Biochemist: The target is an aminoglycoside phosphotransferase domain-containing protein from Dysgonomonas, possibly just one domain of it.

Target sequence: MRTETVKDIIELFDSADIMMAYHDMLCGDLIAEGCSRVVYECDYDKSCVVKIHKNVDRLPSDNILEWELWEMVKGMNNDVPKWFAPCVRISENGRILIQKKTTPLTDKQWNNLKEIPTYLSDVKKTNFGMYKGHICMHDYAFTLYRLGISNKMRKISKENRIRS

Starting minibinder: MSKFVESIMGPVTEENKELMIELNKLVNKYVYLYQKMGRIVRQLKATPDEEEERIEELIEQIFETQEQLKETKKQVNAVFRKLL

The two are predicted to dock like this:
């Protein structure tokens, strides 16, 4: 267990509020930081991550869109839900999303992924992970599935592989 | 029952009622201690460097409150896990 210095405590609690208390309760180690959200280990459930929007003055659209997409596909009796990391809980205001944790893809796993459904967008290695033996997307706020349903698969483009 | 608890764990049911009540009490205690730490830190920052006895009192309160936060978080996590 890490012993925090007085300096660290002062810095952490300088602007303490109720949302920071909830954050501190839920979040373990930092996993990743993106443009709109920070992702942490879920302290009470190691099988999950906690996604928190960074800007309190903006609508937490990424969390809400991921939640709504998962809710739409989760009950389907086909392969569609397997392409998405399940969402477990969302806070009332949408700022906190709890989602099933994926393992980052190895280069071999990413290179072996030849085709993906045409409805997946924002295709790059870091948006995919391994979940229960299959590759799925864990960052899917802008997936176009709700705009059109297709059984079509597509190859991952050379440009997307270079950028990954 | 706080909005935070229900949004994270879902609705209260007859099966989970006692655990949800316990969780709500612990979450409220954690929020209280967190806000208390914020107050202590602000008092410390406002205390002149030459007030050495007051500074020591506030540092002791920081460490005491930190231990209470750690213990309460442990209890919160234990109840979260029982509800899963």
């Amino acid at each position: 267990m890490r012993t925090e210095t007085v300096k660290d405590i002062i810095e952490l609690f300088d602007s303490a509020d109720i949302m920071m208390a909830y954050h501190d309760m839920l979040c373990g180690d930092l996993i990743a930081e993106g443009c709109s959200r920070v992702v942490y280990e879920c302290d009470y459930d190691k099988s999950c991550v906690v996604k928190i929007h960074k800007n309190v003055d903006r609508l937490p659209s990424d969390n809400i869109l991921e939640w709504e997409l998962w809710e739409m596909v989760k009950g389907m009796n086909n392969d569609v839900p397997k392409w998405f990391a399940p969402c477990v809980r969302i806070s009332e205001n949408g700022r906190i999303l709890i989602q099933k944790k994926t393992t980052p893809l190895t280069d071999k796993q990413w290179n072996n992924l030849k085709e993906i459904p045409t409805y997946l967008s924002d295709v790059k290695k870091t948006n995919f992970g391994m979940y229960k033996g299959h590759i799925c997307m864990h960052d899917y706020a802008f997936t176009l599935y709700r705009l059109g349903i297709s059984n079509k698969m597509r190859k991952i483009s050379k440009e997307n592989r270079i950028r990954s | 029952m706080s909005k935070f608890v229900e949004s994270i764990m879902g609705p209260v049911t007859e099966e989970n009622k006692e655990l949800m009540i316990e969780l709500n009490k612990l979450v409220n205690k954690y929020v209280y201690l967190y806000q208390k730490m914020g107050r202590i830190v602000r008092q410390l920052k406002a205390t002149p460097d030459e007030e050495e006895e007051r500074i020591e009192e506030l540092i002791e309160q920081i460490f005491e409150t930190q231990e209470q936060l750690k213990e309460t978080k442990k209890q919160v996590n234990a109840v979260f896990r029982k509800l899963l």

Structural biologist: All the structures and binding outcomes here are computed predictions, not measurements.

Biochemist: What happens with F4I and L69E in the binder?

Structural biologist: The pair is predicted to be strongly deleterious. In the starting design, Phe4 in helix 1 rests against the target's Tyr22 and Leu26, and Leu69 in helix 3 meets its Phe13. The variant has no reliable placement on the target. Losing a ring and putting a charge beside a hydrophobic residue could both hurt, but their effects can't be separated.

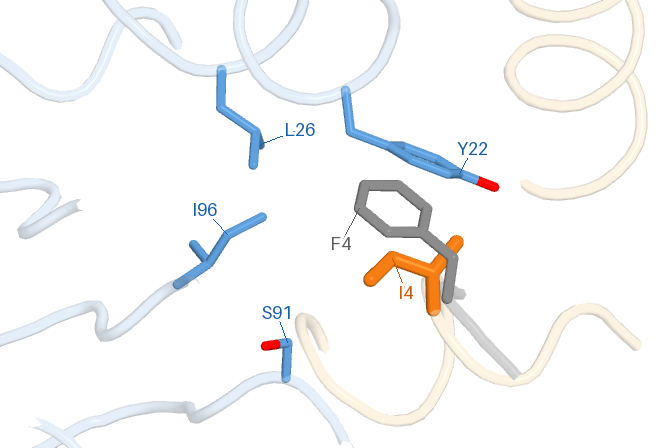
F4I near the target's Tyr22 and Leu26, with the old side chain gray, the new one orange and target residues blue. Here and below, any dashes link polar atoms that lie close in one sampled model; some don't hold up in repeat predictions, and the text doesn't count them.

Biochemist: And F4L with Y34F?

Structural biologist: That is predicted to be plainly deleterious, so the starting design stays. Leu4 keeps the target's Tyr22 but loses Leu26. In helix 2, Phe34 touches the same target residues as the tyrosine: Phe13, Ala16, Met20, Ala21 and Asp24. The lost contact casts suspicion on position 4, without clearing Y34F.

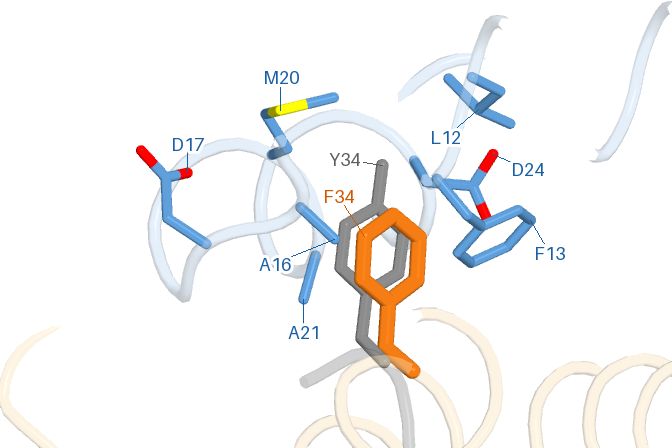
Y34F among the target's Phe13, Ala16, Met20, Ala21 and Asp24.

Biochemist: What about N77H, in helix 3?

Structural biologist: It is predicted to be clearly beneficial, and becomes the running best. Asn77 only grazes the target. Histidine hydrogen-bonds to the backbone of the target's Met25 and lies against Asp43 and Tyr44. A larger polar side chain seems to bridge the gap, although some contacts elsewhere disappear.

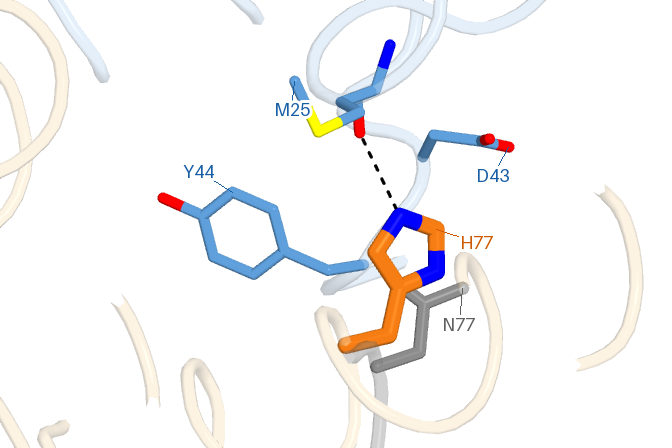
N77H beside the target's Met25, Asp43 and Tyr44.

Biochemist: How does Y30F fare?

Structural biologist: The prediction is neutral, and it isn't kept. Tyr30 in helix 2 hydrogen-bonds to the target's Asp24 and touches Met25. Phenylalanine gives up that bond but lies against Ala21, Asp24 and Met25, which suggests the hydroxyl is dispensable.

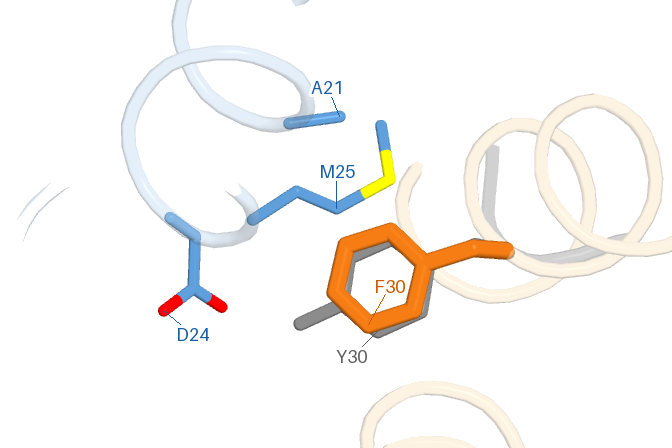
Y30F next to the target's Ala21, Asp24 and Met25.

Biochemist: And Y34V?

Structural biologist: It is predicted to be neutral too, leaving the running best unchanged. The small, branched valine keeps the target's Phe13 and Ala21 while losing Ala16, Met20 and Asp24. Apparently this design can manage without the ring's full reach.

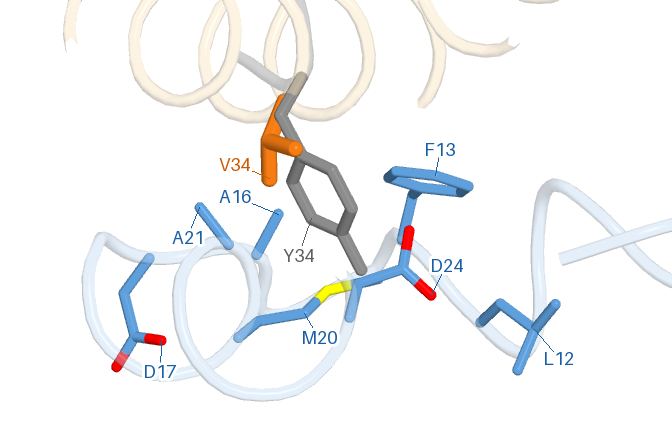
Y34V with the target's Phe13, Ala16, Met20, Ala21 and Asp24.

Biochemist: What do Q35L and H77R do together?

Structural biologist: They are predicted to be clearly beneficial, and both carry forward. Gln35 in helix 2 hardly reaches the target's Ile18, whereas leucine settles against Asp17. Arg77 trades histidine's backbone hydrogen bond for a salt bridge with the target's Asp43, which the binder's Lys73 relinquishes, and stays against Tyr44. The binder's Arg42 also gains a hydrogen bond to the backbone of the target's Asp14. A long, positive side chain plausibly suits Asp43, but neither mutation can take sole credit.

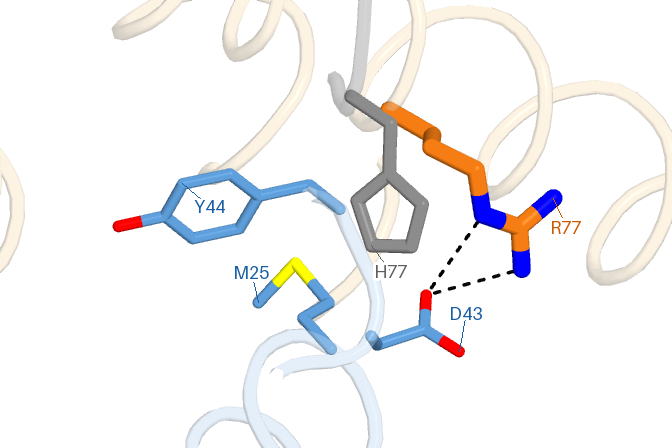
H77R near the target's Met25, Asp43 and Tyr44.

Biochemist: What about E6L, in helix 1?

Structural biologist: This one is predicted to be neutral and is left behind. Neither glutamate nor leucine makes lasting contact with the target, so the interface probably doesn't register the swap.

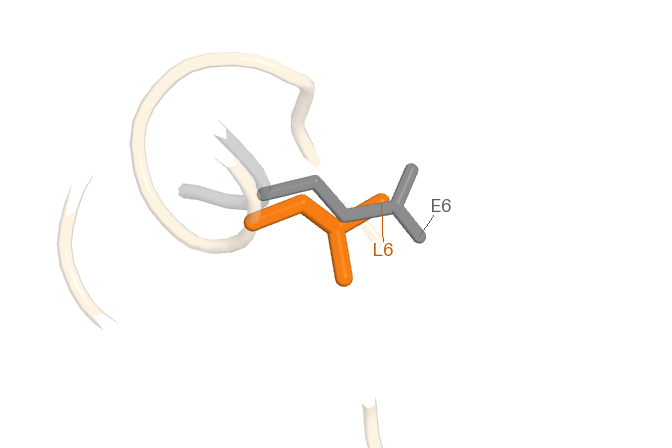
E6L, with no target residue close enough to be drawn.

Biochemist: Suppose Y34F is paired with V41L?

Structural biologist: The predicted effect is strongly deleterious, so both are dropped. Phe34 again keeps the tyrosine's partners. Val41 in helix 2 nestles among the target's Ile9, Ile10, Phe13 and Asp14, and leucine loses Asp14. The binder's Leu44 and Lys45 come away from Ile10, and Arg42 loses its hydrogen bond. Leucine may wedge the helices apart, though the missing hydroxyl could also matter.

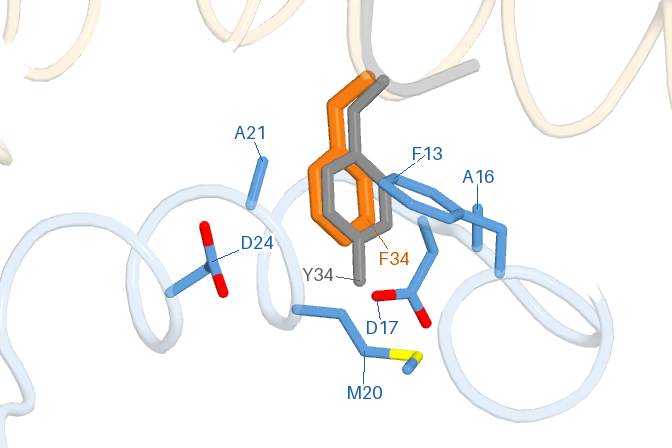
Y34F facing the target's Phe13, Ala16, Met20, Ala21 and Asp24.

Biochemist: And R42I with L69F?

Structural biologist: That combination is predicted to be severely deleterious and is discarded. No dependable binding arrangement emerges. Isoleucine's side chain cannot replace Arg42's hydrogen bond to the target's Asp14 backbone, and a ring at 69 might crowd the target's Phe13. Either could be responsible.

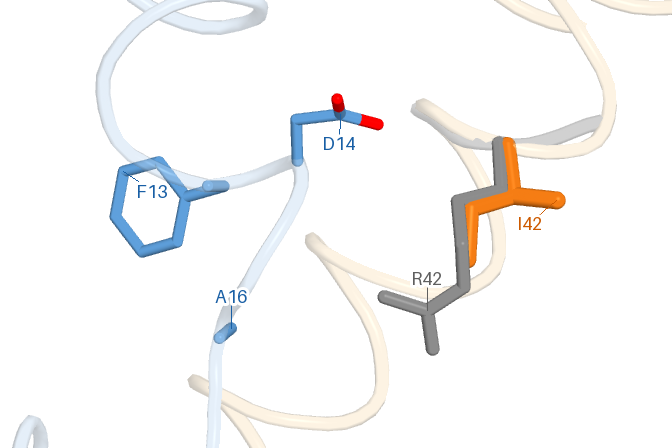
R42I near the target's Phe13, Asp14 and Ala16, with the variant laid onto the earlier design's pose.

Biochemist: What does G38F do in helix 2?

Structural biologist: It is predicted to be strongly deleterious, so glycine stays. Gly38 just brushes the target's Phe13 and Ala16. The ring reaches Asp14, Ser15 and Ala16, but the binder's Val41 loses Ile9 and Asp14, and Arg42 loses its hydrogen bond. Having no side chain here probably lets the helix approach closely.

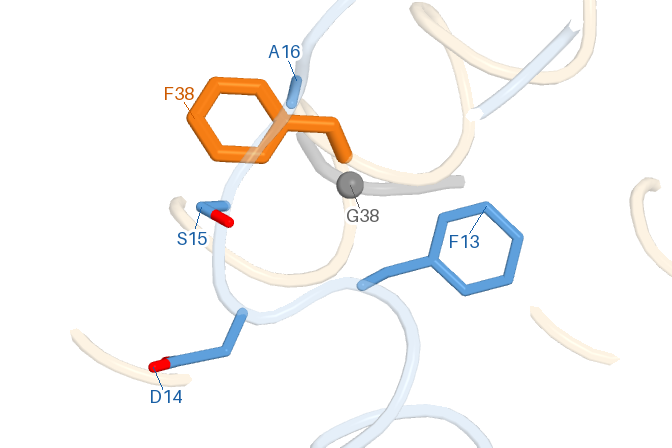
G38F beside the target's Phe13, Asp14, Ser15 and Ala16.

Biochemist: How about Y30F with F80M?

Structural biologist: Together they are predicted to be strongly beneficial, giving a new running best. Phe30 again exchanges the hydrogen bond for contact with the target's Ala21, Asp24 and Met25. Met80 in helix 3 touches the target's Tyr44, as phenylalanine does. The binder's Arg77 draws against Asp43 and Arg81 hydrogen-bonds to that residue's backbone, while its Ile8 and Met9 lose backbone hydrogen bonds to the target's Arg89.

Flexible methionine may let helix 3 seat better. Y30F alone is neutral in an earlier design, which points toward F80M, but the gain could need both.

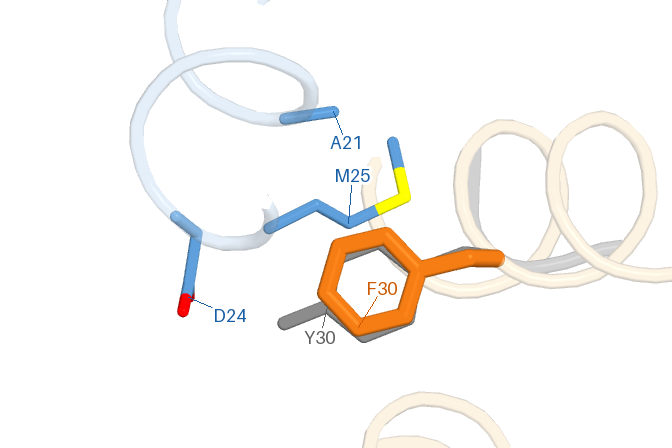
Y30F against the target's Ala21, Asp24 and Met25.

Biochemist: What comes of F4H and L69Q?

Structural biologist: They are predicted to be plainly deleterious, and neither is kept. His4 holds the target's Tyr22 but loses Leu26, just as leucine does. Gln69 still touches the target's Phe13. Both mutations put polar groups against hydrophobic surface, a likely cost that can't be apportioned between them.

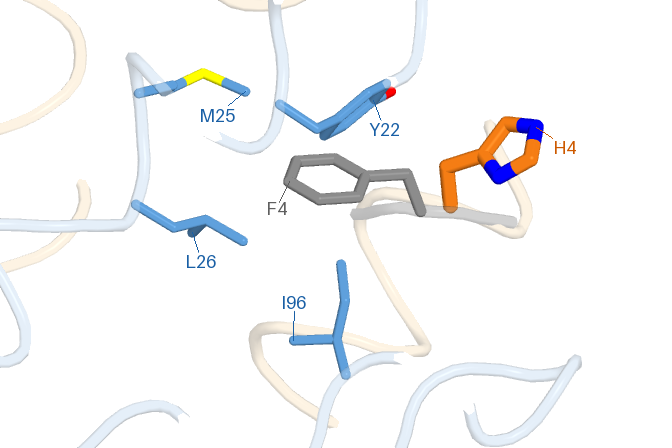
F4H near the target's Tyr22, Met25 and Leu26.

Biochemist: And M37Y with V76W?

Structural biologist: A strongly deleterious result is predicted, so the running best stands. Met37 in helix 2 lies against the target's Ile9 and Phe13, while tyrosine finds no stable partner. Trp76 in helix 3 keeps valine's contact with the target's Met25 and adds Tyr44. Losing methionine's fit may be the problem, or tryptophan may be too bulky.

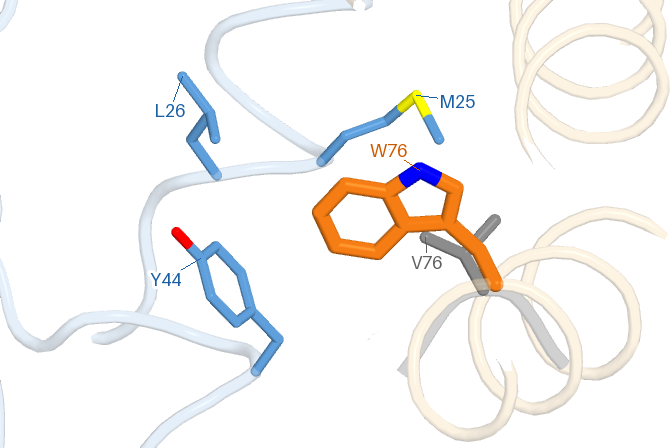
V76W beside the target's Met25, Leu26 and Tyr44.

Biochemist: What about I62M, in helix 3?

Structural biologist: It is predicted to be neutral and isn't adopted. Methionine keeps isoleucine's contact with the target's Ile9 and adds Val6. Meanwhile the binder's Val41 loses Phe13 and Asp14, and Arg42 loses its hydrogen bond. These changes may cancel, and they suggest that losing this bond need not be costly in itself.

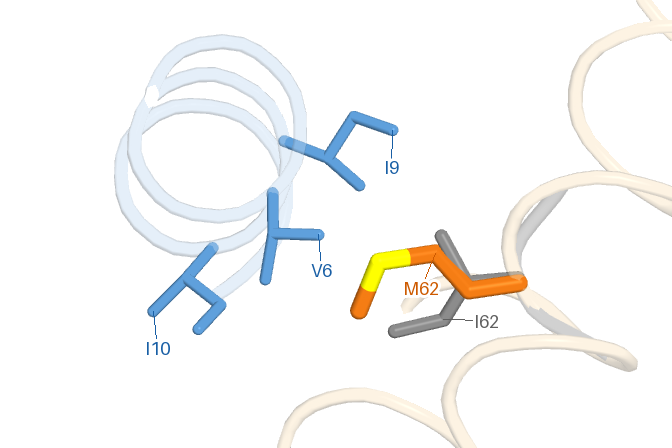
I62M near the target's Val6, Ile9 and Ile10.

Biochemist: How does Y34L fare?

Structural biologist: Leucine is predicted to be strongly deleterious, so Tyr34 remains. It keeps the target's Phe13, Ala16, Met20 and Ala21 but loses Asp24. Elsewhere, the binder's Val31 leaves Tyr22 and its Arg77 leaves Tyr44. Valine at 34 also loses Asp24 yet is neutral in an earlier design, so the local contacts don't explain this result. Side-chain shape or the intervening mutations may matter.

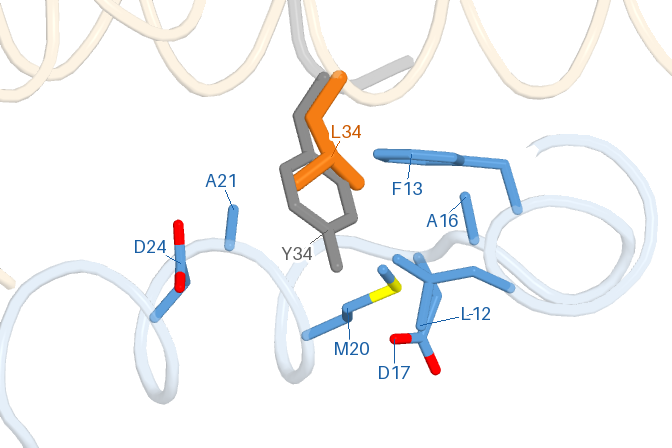
Y34L among the target's Phe13, Ala16, Met20, Ala21 and Asp24.

Biochemist: And F4E with G10W?

Structural biologist: The pair is predicted to be plainly deleterious and is set aside. The binder shifts position. Its Glu4 abandons the target's Tyr22 and Leu26 for a backbone hydrogen bond with Asn93. Gly10, in a loop, only skims the target's Arg89, whereas tryptophan spreads over Leu26, Arg89, Ile90, Ser91 and Ile96. That new surface apparently fails to make up for the lost phenylalanine and the displacement.

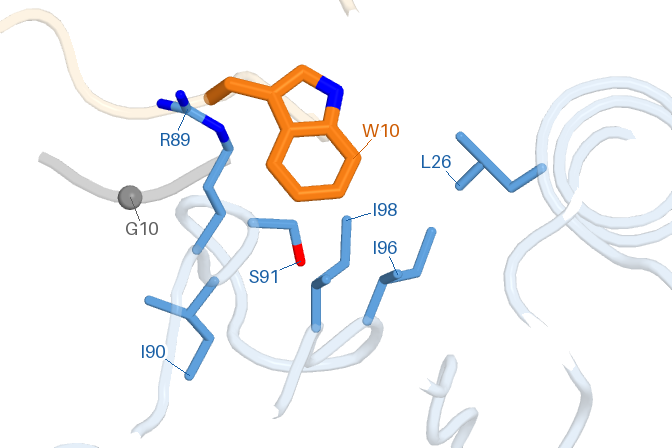
G10W near the target's Leu26, Arg89, Ile90, Ser91 and Ile96, with the old binder laid onto the new pose.

Biochemist: What does I59F do in helix 3?

Structural biologist: It is predicted to be neutral, so isoleucine stays. Both side chains touch the target's Val6, and the binder's Phe63 loses contact with Arg2. The extra bulk seems tolerated but unrewarded.

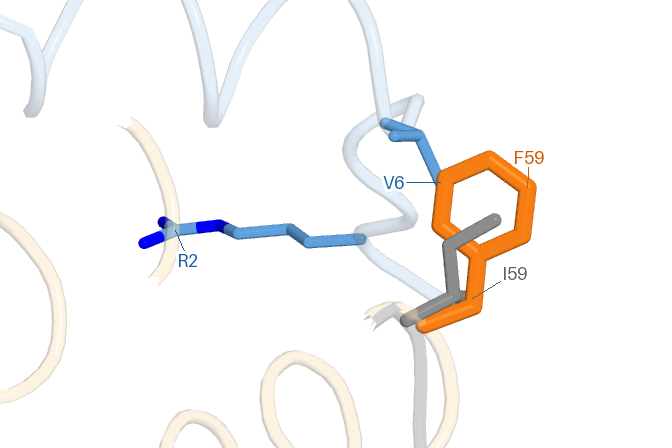
I59F beside the target's Arg2 and Val6.

Biochemist: Which design is best overall?

Structural biologist: The one carrying Y30F, Q35L, N77R and F80M, with Arg77 reached by way of histidine. It is predicted to be far better than the start, with a confidently modelled interface.

Final sequence: MSKFVESIMGPVTEENKELMIELNKLVNKFVYLYLKMGRIVRQLKATPDEEEERIEELIEQIFETQEQLKETKKQVRAVMRKLL

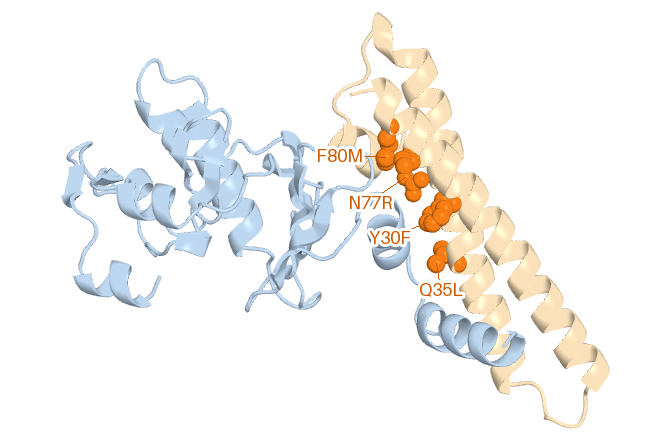
The final complex, with the target pale blue, the binder pale orange and side chains that differ from the start as orange spheres.

Biochemist: So what does this target want from a binder?

Structural biologist: The predictions favor hydrophobic coverage of its helices. The binder's Met37, Val41, Leu44, Ile59, Ile62, Phe63 and Leu69 cover the strip formed by the target's Val6, Ile9, Ile10 and Phe13. Its Phe4, Phe30, Tyr34 and Val76 cover the stretch from the target's Met20 to Leu26, with Leu35 against Asp17. Flexible Met80 sits against the target's Tyr44.

They also favor positive side chains facing the target's acids: Arg77 at Asp43, Lys73 at Asp24 and Lys45 at Asp14, with Arg42 and Arg81 bonding to its backbone.

They disfavor a bulky ring at binder position 38 and leucine at 34. Every variant replacing Phe4 or Leu69 fares worse, as do those enlarging 37, 41 or 76, although these all involve paired mutations. Positions 6, 59 and 62 tolerate the swaps tried. Overall, the predictions favor side chains that reach the target without disturbing their neighbors' fit.